Substitutions in a nanobody designed against a HicB-like antitoxin

The surface this nanobody covers belongs to a HicB-like antitoxin domain-containing protein from Bacillota. It combines short strands and neighbouring loops, which offer backbone groups for hydrogen bonding, with a helical face that mixes nonpolar, polar and acidic side chains.

Target sequence: MKIGYYAIFDYNEYDEKEEAYGISISFPDIPECISCARSEEEGLLMAQEALKLNTLTMQVYELPKMTPLKDINLKDNEKAFFISYNTEDIDLSEFTFYDDEGNVIFLQRK

Starting nanobody (VHH) sequence: EVQLVESGGGLVQAGGSLRLSCVASGITIEDAFMAWYRQPPGNERDWVATIFRYVTNSADSVKGRFTVSRDNAKNTLYLQMNSLEPEDTATYYCWDARNNIWGQGTLVTVSS

A model of the two together, with the target as the first chain:
Amino acid sequence: MKIGYYAIFDYNEYDEKEEAYGISISFPDIPECISCARSEEEGLLMAQEALKLNTLTMQVYELPKMTPLKDINLKDNEKAFFISYNTEDIDLSEFTFYDDEGNVIFLQRK
Amino acid sequence: EVQLVESGGGLVQAGGSLRLSCVASGITIEDAFMAWYRQPPGNERDWVATIFRYVTNSADSVKGRFTVSRDNAKNTLYLQMNSLEPEDTATYYCWDARNNIWGQGTLVTVSS
């Protein structure tokens, strides 16, 4: 299953000569899903990781509707990127999950 | 084993302030993706605020009133809640996304 949403990269604090996390990353459709990066290249990887962390445990009916790029209002110093992953490409052994009672669980294979 | 323990809840009058704490063990919170959620009585668990490194975001209903932060030396996540309203009454939970671990919760009651 492919999961994808637009991420907004905010460069307002970005200085490419600095080794600081100057790029702020947000997802309009998933307000809890945020990240940051020191470069655009790192940001693409970090955005995908944040998306995985926030959506891997969702049921299909819990996934929000994707806002099309044309409906996203970009400010100055912002860029939009489509971030996606395929749930079939995830190595679930890299993640430890717990149920409501504290027992270790693994995500279902898709 | 990862454990998260919330504290700092209690009874407070509307307009008041509280600071919640979430002490983590088994993980280092400095680079952890962590969030606060709340469950009002008889309702589903709602997202409150997220922190990752130095970036944060919060739900529109609490924006400007609640601030998430952390103390890396104490391995502790905080939620500073100001201008509390009766609608903020809930059990507050911290969450570690990578491990999908929740704390046991701390009850906040805001009276009129």
């Amino acid at each position: 299953m492919k999961i994808g949403y637009y991420a907004i990269f905010d460069y307002n604090e970005y200085d490419e000569k600095e080794e600081a996390y100057g790029i702020s990353i947000s997802f309009p459709d998933i307000p809890e899903c945020i990240s940051c990066a020191r470069s655009e290249e790192e940001g693409l990887l970090m955005a995908q990781e944040a998306l995985k962390l926030n959506t891997l445990t969702m049921q299909v009916y819990e996934l929000p509707k994707m806002t099309p790029l044309k409906d996203i209002n970009l400010k100055d110093n912002e860029k939009a990127f489509f971030i996606s992953y395929n749930t079939e490409d995830i190595d679930l052994s890299e993640f430890t999950f717990y149920d409501d009672e504290g027992n270790v669980i693994f995500l279902q294979r898709k | 084993e990862v454990q998260l323990v919330e504290s700092g809840g209690g009874l407070v009058q509307a307009g008041g302030s509280l600071r919640l704490s979430c002490v983590a063990s088994g993980i280092t919170i400095e680079d952890a993706f962590m969030a606060w959620y709340r469950q009002p009585p008889g309702n589903e668990r709602d997202w409150v605020a997220t922190i990752f490194r130095y970036v944060t975001n919060s739900a529109d209903s609490v924006k400007g009133r609640f601030t998430v932060s952390r103390d890396n030396a104490k391995n502790t996540l905080y939620l500073q809640m100001n201008s509390l309203e009766p609608e903020d009454t809930a059990t507050y939970y911290c969450w570690d996304a990578r491990n999908n671990i929740w704390g046991q919760g701390t009850l906040v009651t805001v009276s009129s």

Residues are numbered sequentially along each chain, without an antibody numbering scheme. Of the nanobody's three binding loops, CDR2 lies along the target's Pro31 to Cys36 and reaches its Tyr21. CDR1 sets Phe33 against the target's Ile34, Leu53 and Asn54, while CDR3 meets the target's helix at Glu49 and Leu53 and its C-terminal stretch at Phe97 and Tyr98.

All structures and outcomes here come from computational prediction, and none from an assay. Each candidate makes one substitution in the parent, meaning the best design so far, and is compared with it.

1. As a variant of the starting design, Asn99Ile is predicted to be a much weaker binder. Asn99, in CDR3, only grazes the target's Thr96, Phe97 and Tyr98, yet with isoleucine the nanobody cannot be placed reliably on the target. Such light contacts do not explain the loss. Isoleucine branches at its beta carbon, next to the backbone, and may restrict the shape of the loop. The starting design remains the parent.

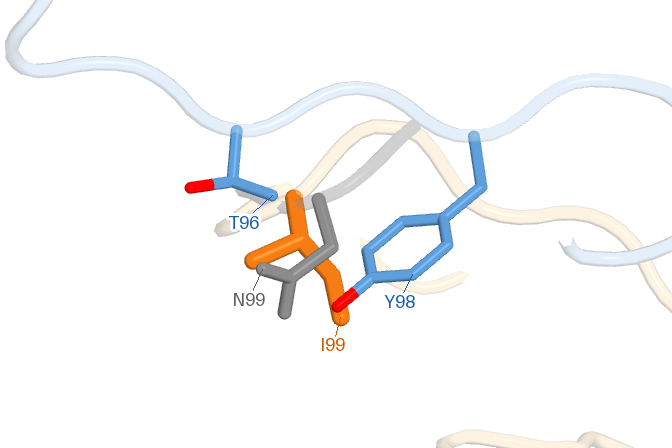
Asn99Ile beside target Thr96 and Tyr98, with the old side chain in gray, the new one in orange and the target's residues in blue. Dashes in these pictures mark polar contacts in a single prediction; the text counts only contacts that most of the models share.

2. The Val55Tyr variant is modelled as a far weaker binder than the parent. In CDR2, Val55 rests against the target's strand residues Ser24, Ile34, Ser35 and Cys36. With tyrosine, no dependable arrangement of the complex emerges. A site that fits a compact valine probably lacks room for a large aromatic ring, and valine stays.

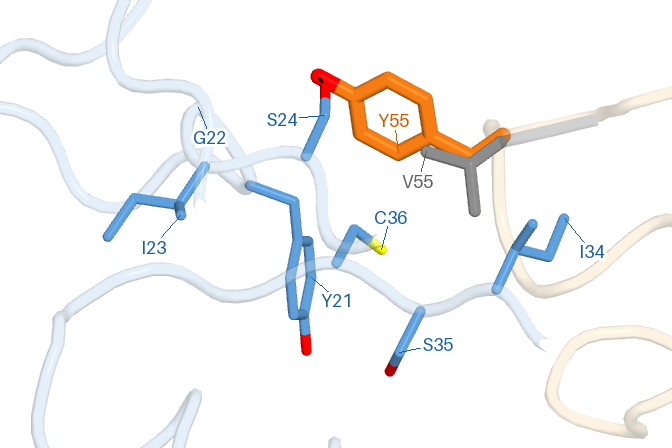
Val55Tyr with target Tyr21 to Ser24 and Ile34 to Cys36.

3. Following Arg98Val, the nanobody is expected to bind much less tightly. Arg98 in CDR3 forms a salt bridge with the target's Glu49 and lies against its Leu53. Arginine suits this helix because it carries a positive charge at the end of a long, partly nonpolar arm. Valine has neither the charge nor the reach, which may be why its binding position is left uncertain. Arginine is kept.

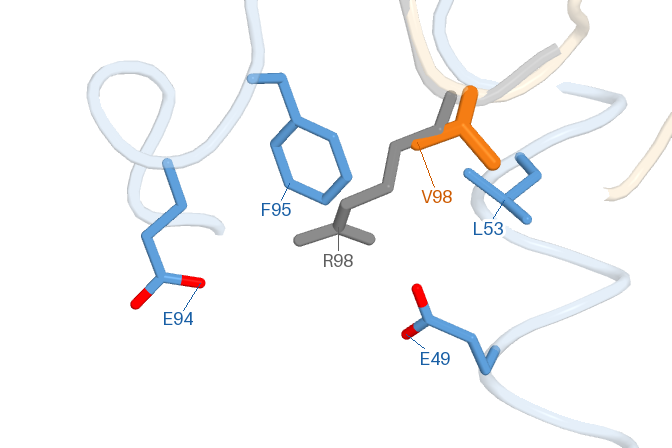
Arg98Val, overlaid on the parent's pose, with target Glu49, Leu53, Glu94 and Phe95.

4. Predicted binding after Val55Ser is much weaker. Serine makes a hydrogen bond to the backbone of the target's Ser35 but gives up valine's packing across the strands. Elsewhere, binder Phe52 loses touch with target Cys36, and binder Asn100 picks up target Thr57. The new contacts apparently do not repay the lost packing. Taken with the tyrosine result, this suggests that position 55 needs a side chain both compact and nonpolar. The parent is unchanged.

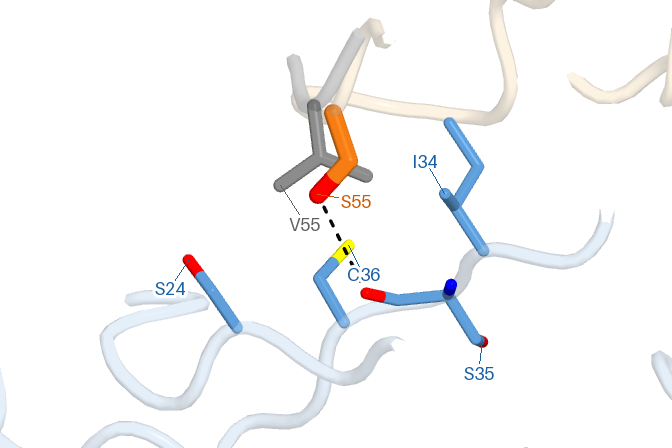
Val55Ser with target Ser24, Ile34, Ser35 and Cys36.

5. As a variant of the parent, Met34Leu is computed to be a stronger binder. Neither methionine nor leucine at this CDR1 position keeps a steady contact with the target, so the contacts do not explain the gain. This side chain usually points into a nanobody's core, where leucine might alter how the loop and its Phe33 are supported. Met34Leu is carried forward in the new parent.

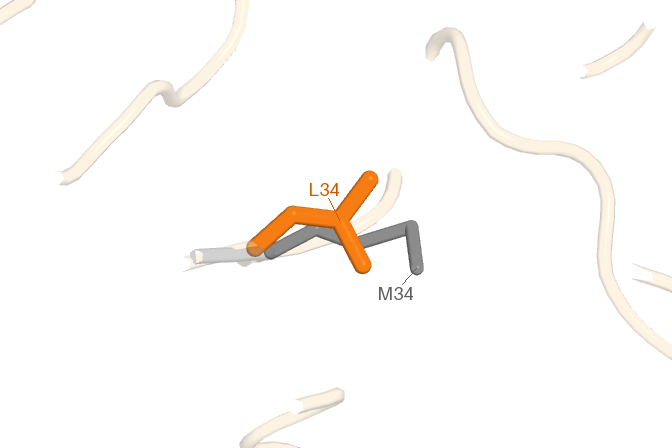
Met34Leu, with no target residue near enough to be drawn.

6. The Asn99Trp variant is predicted to be a far weaker binder than the parent. In the current parent, Asn99 lies against the target's Tyr98, and their backbones share a hydrogen bond. With tryptophan, the complex has no well-defined geometry. A backbone bond needs no particular side chain, but it does need the chains to approach closely, and the bulky indole ring may get in the way. Asparagine stays.

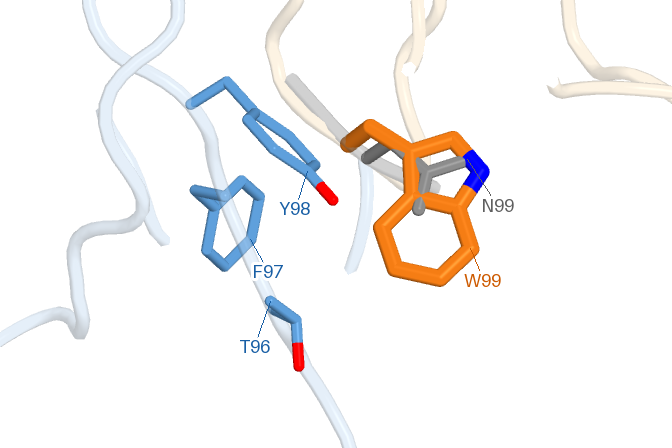
Asn99Trp with target Thr96, Phe97 and Tyr98.

7. Following Ala97Val, the nanobody is modelled to bind less tightly. Both residues at this CDR3 position touch Leu53 on the target's helix, so the extra methyl groups find no new partner. In CDR2, Arg53 gains a hydrogen bond to target Tyr21, while Tyr54 loses contact with target Cys36. One reading is that alanine already fills the space and valine nudges the nanobody out of its fit. The substitution is dropped.

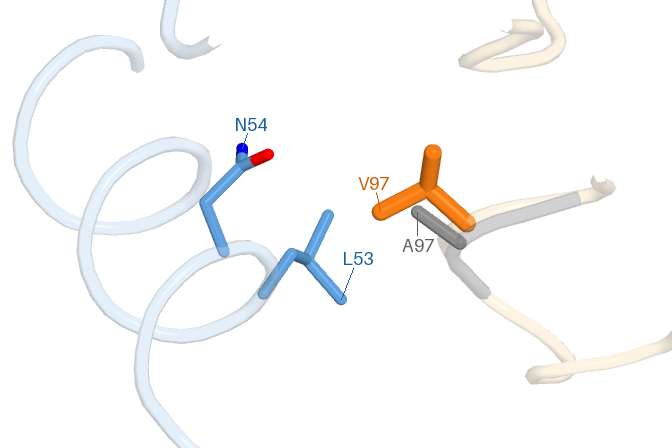
Ala97Val with target Leu53 and Asn54.

8. Computed binding after Arg53Leu is much weaker. The binder's Arg53, in CDR2, leans on the target's Tyr21 and Cys36, and leucine does the same, although neighbouring Phe52 loses its contact with that cysteine. This small change hardly accounts for so large a drop. Arginine's length or charge may matter on a target rich in acidic residues, and the parent retains it.

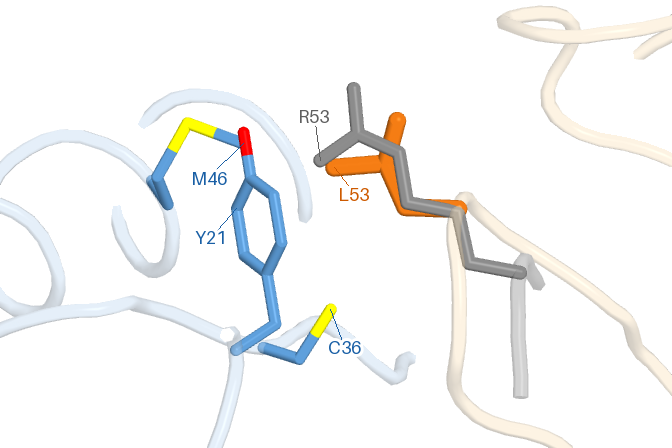
Arg53Leu with target Tyr21, Cys36 and Met46.

9. As a variant of the parent, Asn99Leu is predicted to be about as effective a binder. Leucine only brushes the target's Thr96, Phe97 and Tyr98, and asparagine's backbone hydrogen bond with Tyr98 is gone, so that bond seems dispensable. Leucine is as large as isoleucine but branches farther from the backbone, which suggests that shape matters more here than polarity. With no gain, the parent stands.

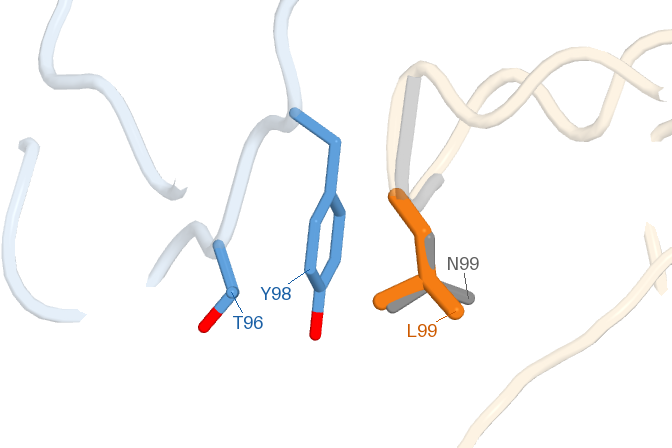
Asn99Leu with target Thr96 and Tyr98.

10. The Phe52Gln variant is expected to be a much weaker binder than the parent. The ring of Phe52 in CDR2 covers the target's Ser35, Cys36 and Met46, whereas the glutamine variant has no trustworthy placement. Cysteine and methionine make this patch largely nonpolar, and an amide buried there would probably shed water without finding good replacement hydrogen bonds. Glutamine is not adopted.

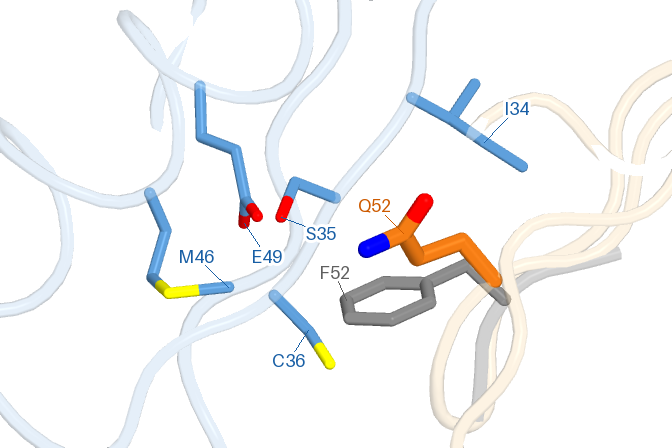
Phe52Gln, overlaid on the parent's pose, with target Ile34, Ser35, Cys36, Met46 and Glu49.

11. Following Phe52Val, the nanobody is predicted to bind more tightly. Valine keeps the contact with target Ser35 and trades Cys36 and Met46 for the target's Ile34. Binder Arg53 gains a hydrogen bond to target Tyr21, binder Arg98 adds packing against target Glu49, and binder Val55 lets go of Ser35. A smaller side chain that, unlike glutamine, remains nonpolar may let the surrounding loops settle better. Phe52Val joins Met34Leu in the parent.

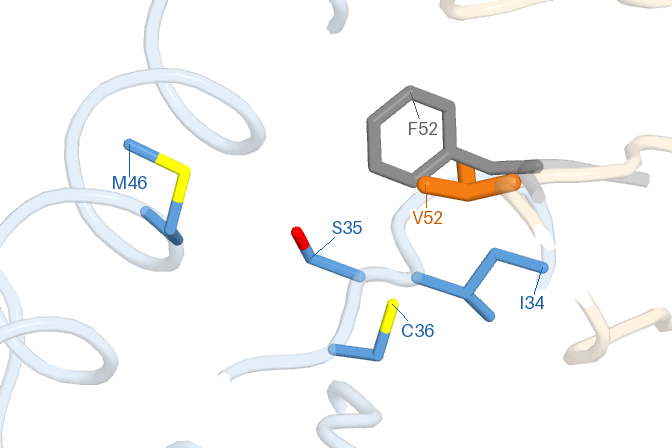
Phe52Val with target Ile34, Ser35, Cys36 and Met46.

12. Modelled binding after Phe33Tyr is stronger. In this parent, Phe33 of CDR1 sits on Ala50 and Leu53 of the target's helix. Tyrosine keeps both contacts, packs against target Ile34, and forms hydrogen bonds to that residue's backbone and to target Asn54. A hydroxyl can both donate and accept, so the gain plausibly comes from linking strand and helix while preserving the ring's packing. Phe33Tyr is carried forward too.

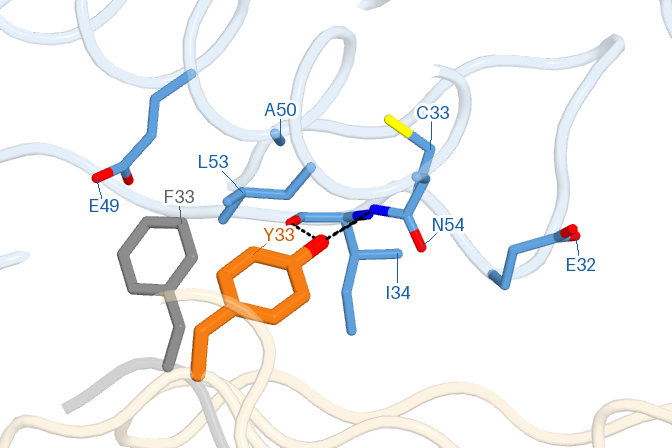
Phe33Tyr among target residues including Ile34, Ala50, Leu53 and Asn54.

13. As a variant of the parent, Asn57Phe is computed to be a far weaker binder. Asn57 in CDR2 forms a hydrogen bond to the backbone of the target's Pro31 and touches its Ile34. With phenylalanine, the nanobody finds no convincing position. The ring cannot make that bond and may also crowd the target's loop, so asparagine remains.

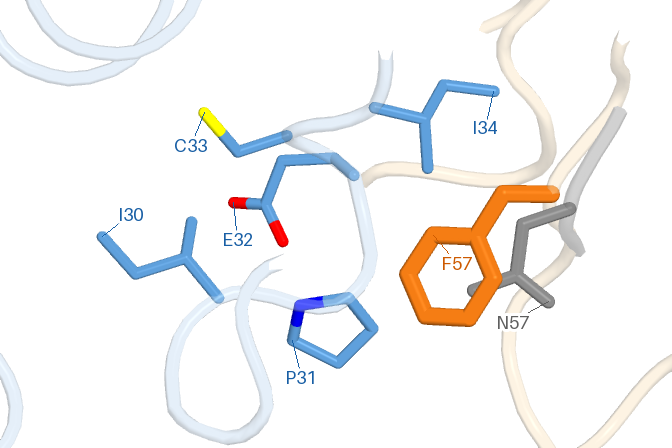
Asn57Phe, overlaid on the parent's pose, with target Ile30 to Ile34.

14. The Asn57Ile variant is also predicted to be a much weaker binder than the parent. Isoleucine is closer to asparagine in size, yet the complex is again poorly defined. Neither replacement has a side chain that can donate a hydrogen bond to target Pro31, making that loss a likelier shared cause than bulk alone. The parent keeps Asn57.

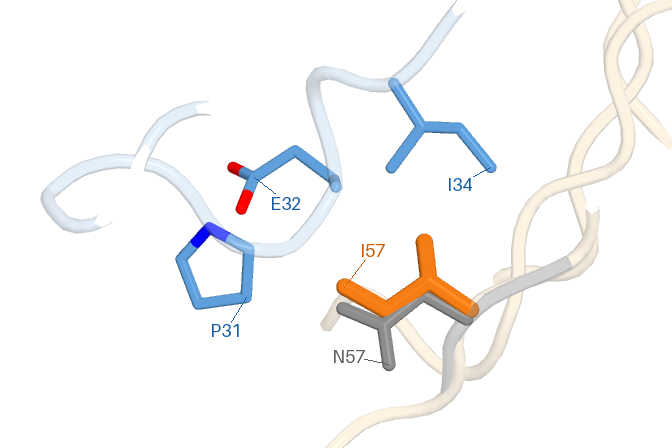
Asn57Ile, overlaid on the parent's pose, with target Pro31, Glu32 and Ile34.

15. Following Asn99Gln, the nanobody is expected to bind about as tightly as the parent. Asn99 has no lasting target contact in this parent, while glutamine's backbone forms a hydrogen bond with that of target Tyr98. Gaining this bond seems to matter as little as losing it does with leucine. Both tolerated replacements are flexible, moderate in size and unbranched at the beta carbon. The parent is unchanged.

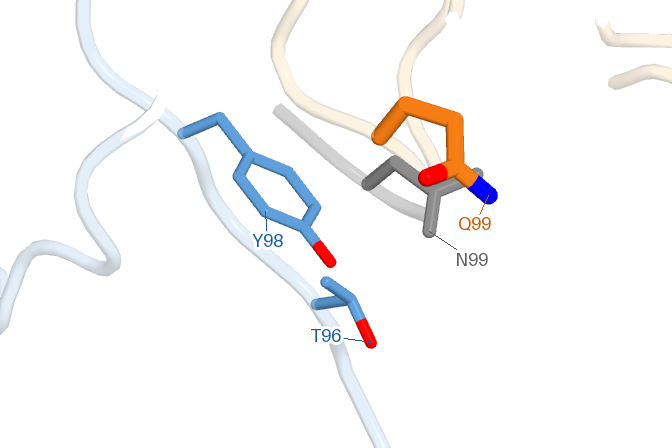
Asn99Gln with target Thr96 and Tyr98.

16. Predicted binding after Tyr54Leu is about the same. Tyr54 in CDR2 contacts the target's Tyr21 and Cys36 and forms a hydrogen bond to the Tyr21 backbone, while leucine keeps only the packing against Tyr21. Binder Arg53 exchanges its hydrogen bond to Tyr21 for one to the Cys36 backbone and a salt bridge with target Glu42. Binder Tyr33 gains a bond to the backbone of target Glu32, and binder Val52 leaves target Ser35. These gains and losses may roughly cancel, and tyrosine is retained.

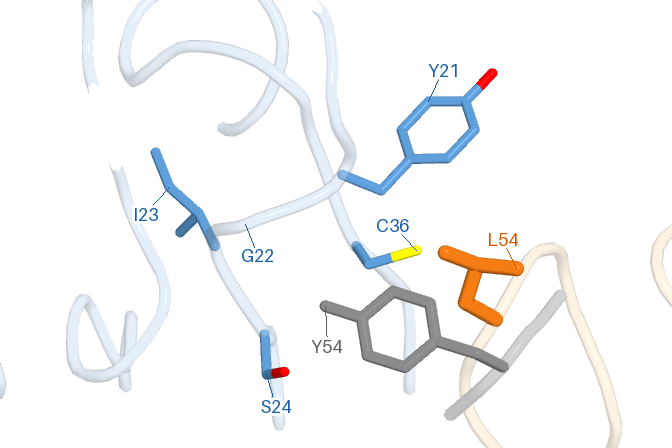
Tyr54Leu with target Tyr21 to Ser24 and Cys36.

17. As a variant of the parent, Thr56Ile is modelled as a much weaker binder. Thr56 in CDR2 makes only glancing contact with target Ile34, yet isoleucine leaves the nanobody's placement unresolved. The contacts offer no explanation. Both residues are beta-branched, so threonine's hydroxyl or smaller size may help hold its neighbours Val55 and Asn57 in position. Threonine stays.

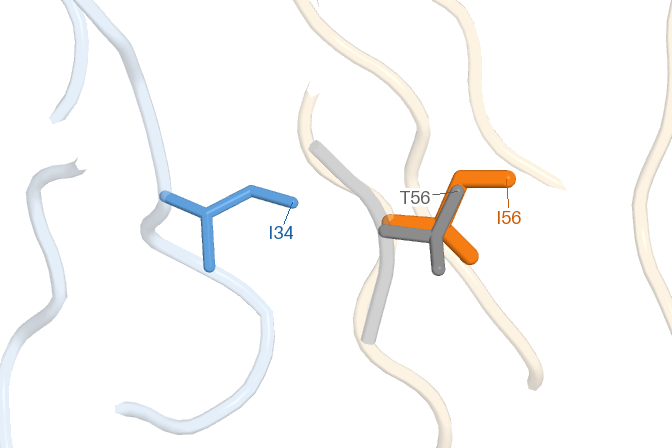
Thr56Ile, overlaid on the parent's pose, with target Ile34.

The best design overall is candidate 12, which carries Phe33Tyr, Met34Leu and Phe52Val. It is predicted to bind far better than the starting design, and its interface is modelled with confidence.

Final sequence: EVQLVESGGGLVQAGGSLRLSCVASGITIEDAYLAWYRQPPGNERDWVATIVRYVTNSADSVKGRFTVSRDNAKNTLYLQMNSLEPEDTATYYCWDARNNIWGQGTLVTVSS

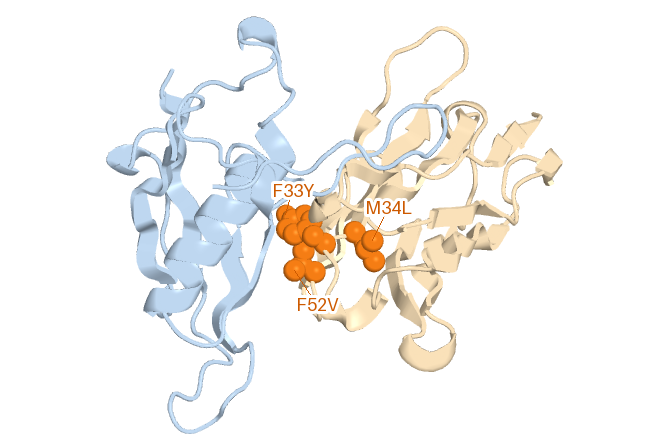
The final complex, with the target in pale blue, the nanobody in pale orange and the side chains changed by Phe33Tyr, Met34Leu and Phe52Val as orange spheres.

Against this target, the predictions favor a binder that fits closely along the Pro31 to Cys36 segment while also holding the adjacent helix. On the strands, they favor compact nonpolar side chains, with valine the best tried at binder positions 52 and 55. Around these, they favor well-placed polar groups: tyrosine at 33 to bridge target Ile34 and Asn54, asparagine at 57 for the backbone of target Pro31, and arginine at 53 beside target Tyr21. At the helix, they favor a small alanine at 97 against target Leu53 and arginine at 98 paired with target Glu49. Binder Leu34 and Thr56 are preferred despite little or no direct contact.

Binder Trp47 and Thr50 also contact the Pro31 to Cys36 segment, and binder Glu44 lies near the like-charged target Glu62, but no candidate tests these positions. There is some latitude at binder position 54, which accepts leucine, and at 99, which accepts leucine or glutamine. The predictions argue against polar replacements at 52 and 55, extra bulk at 55 and 97, nonpolar replacements at 53, 56, 57 and 98, and isoleucine or tryptophan at 99.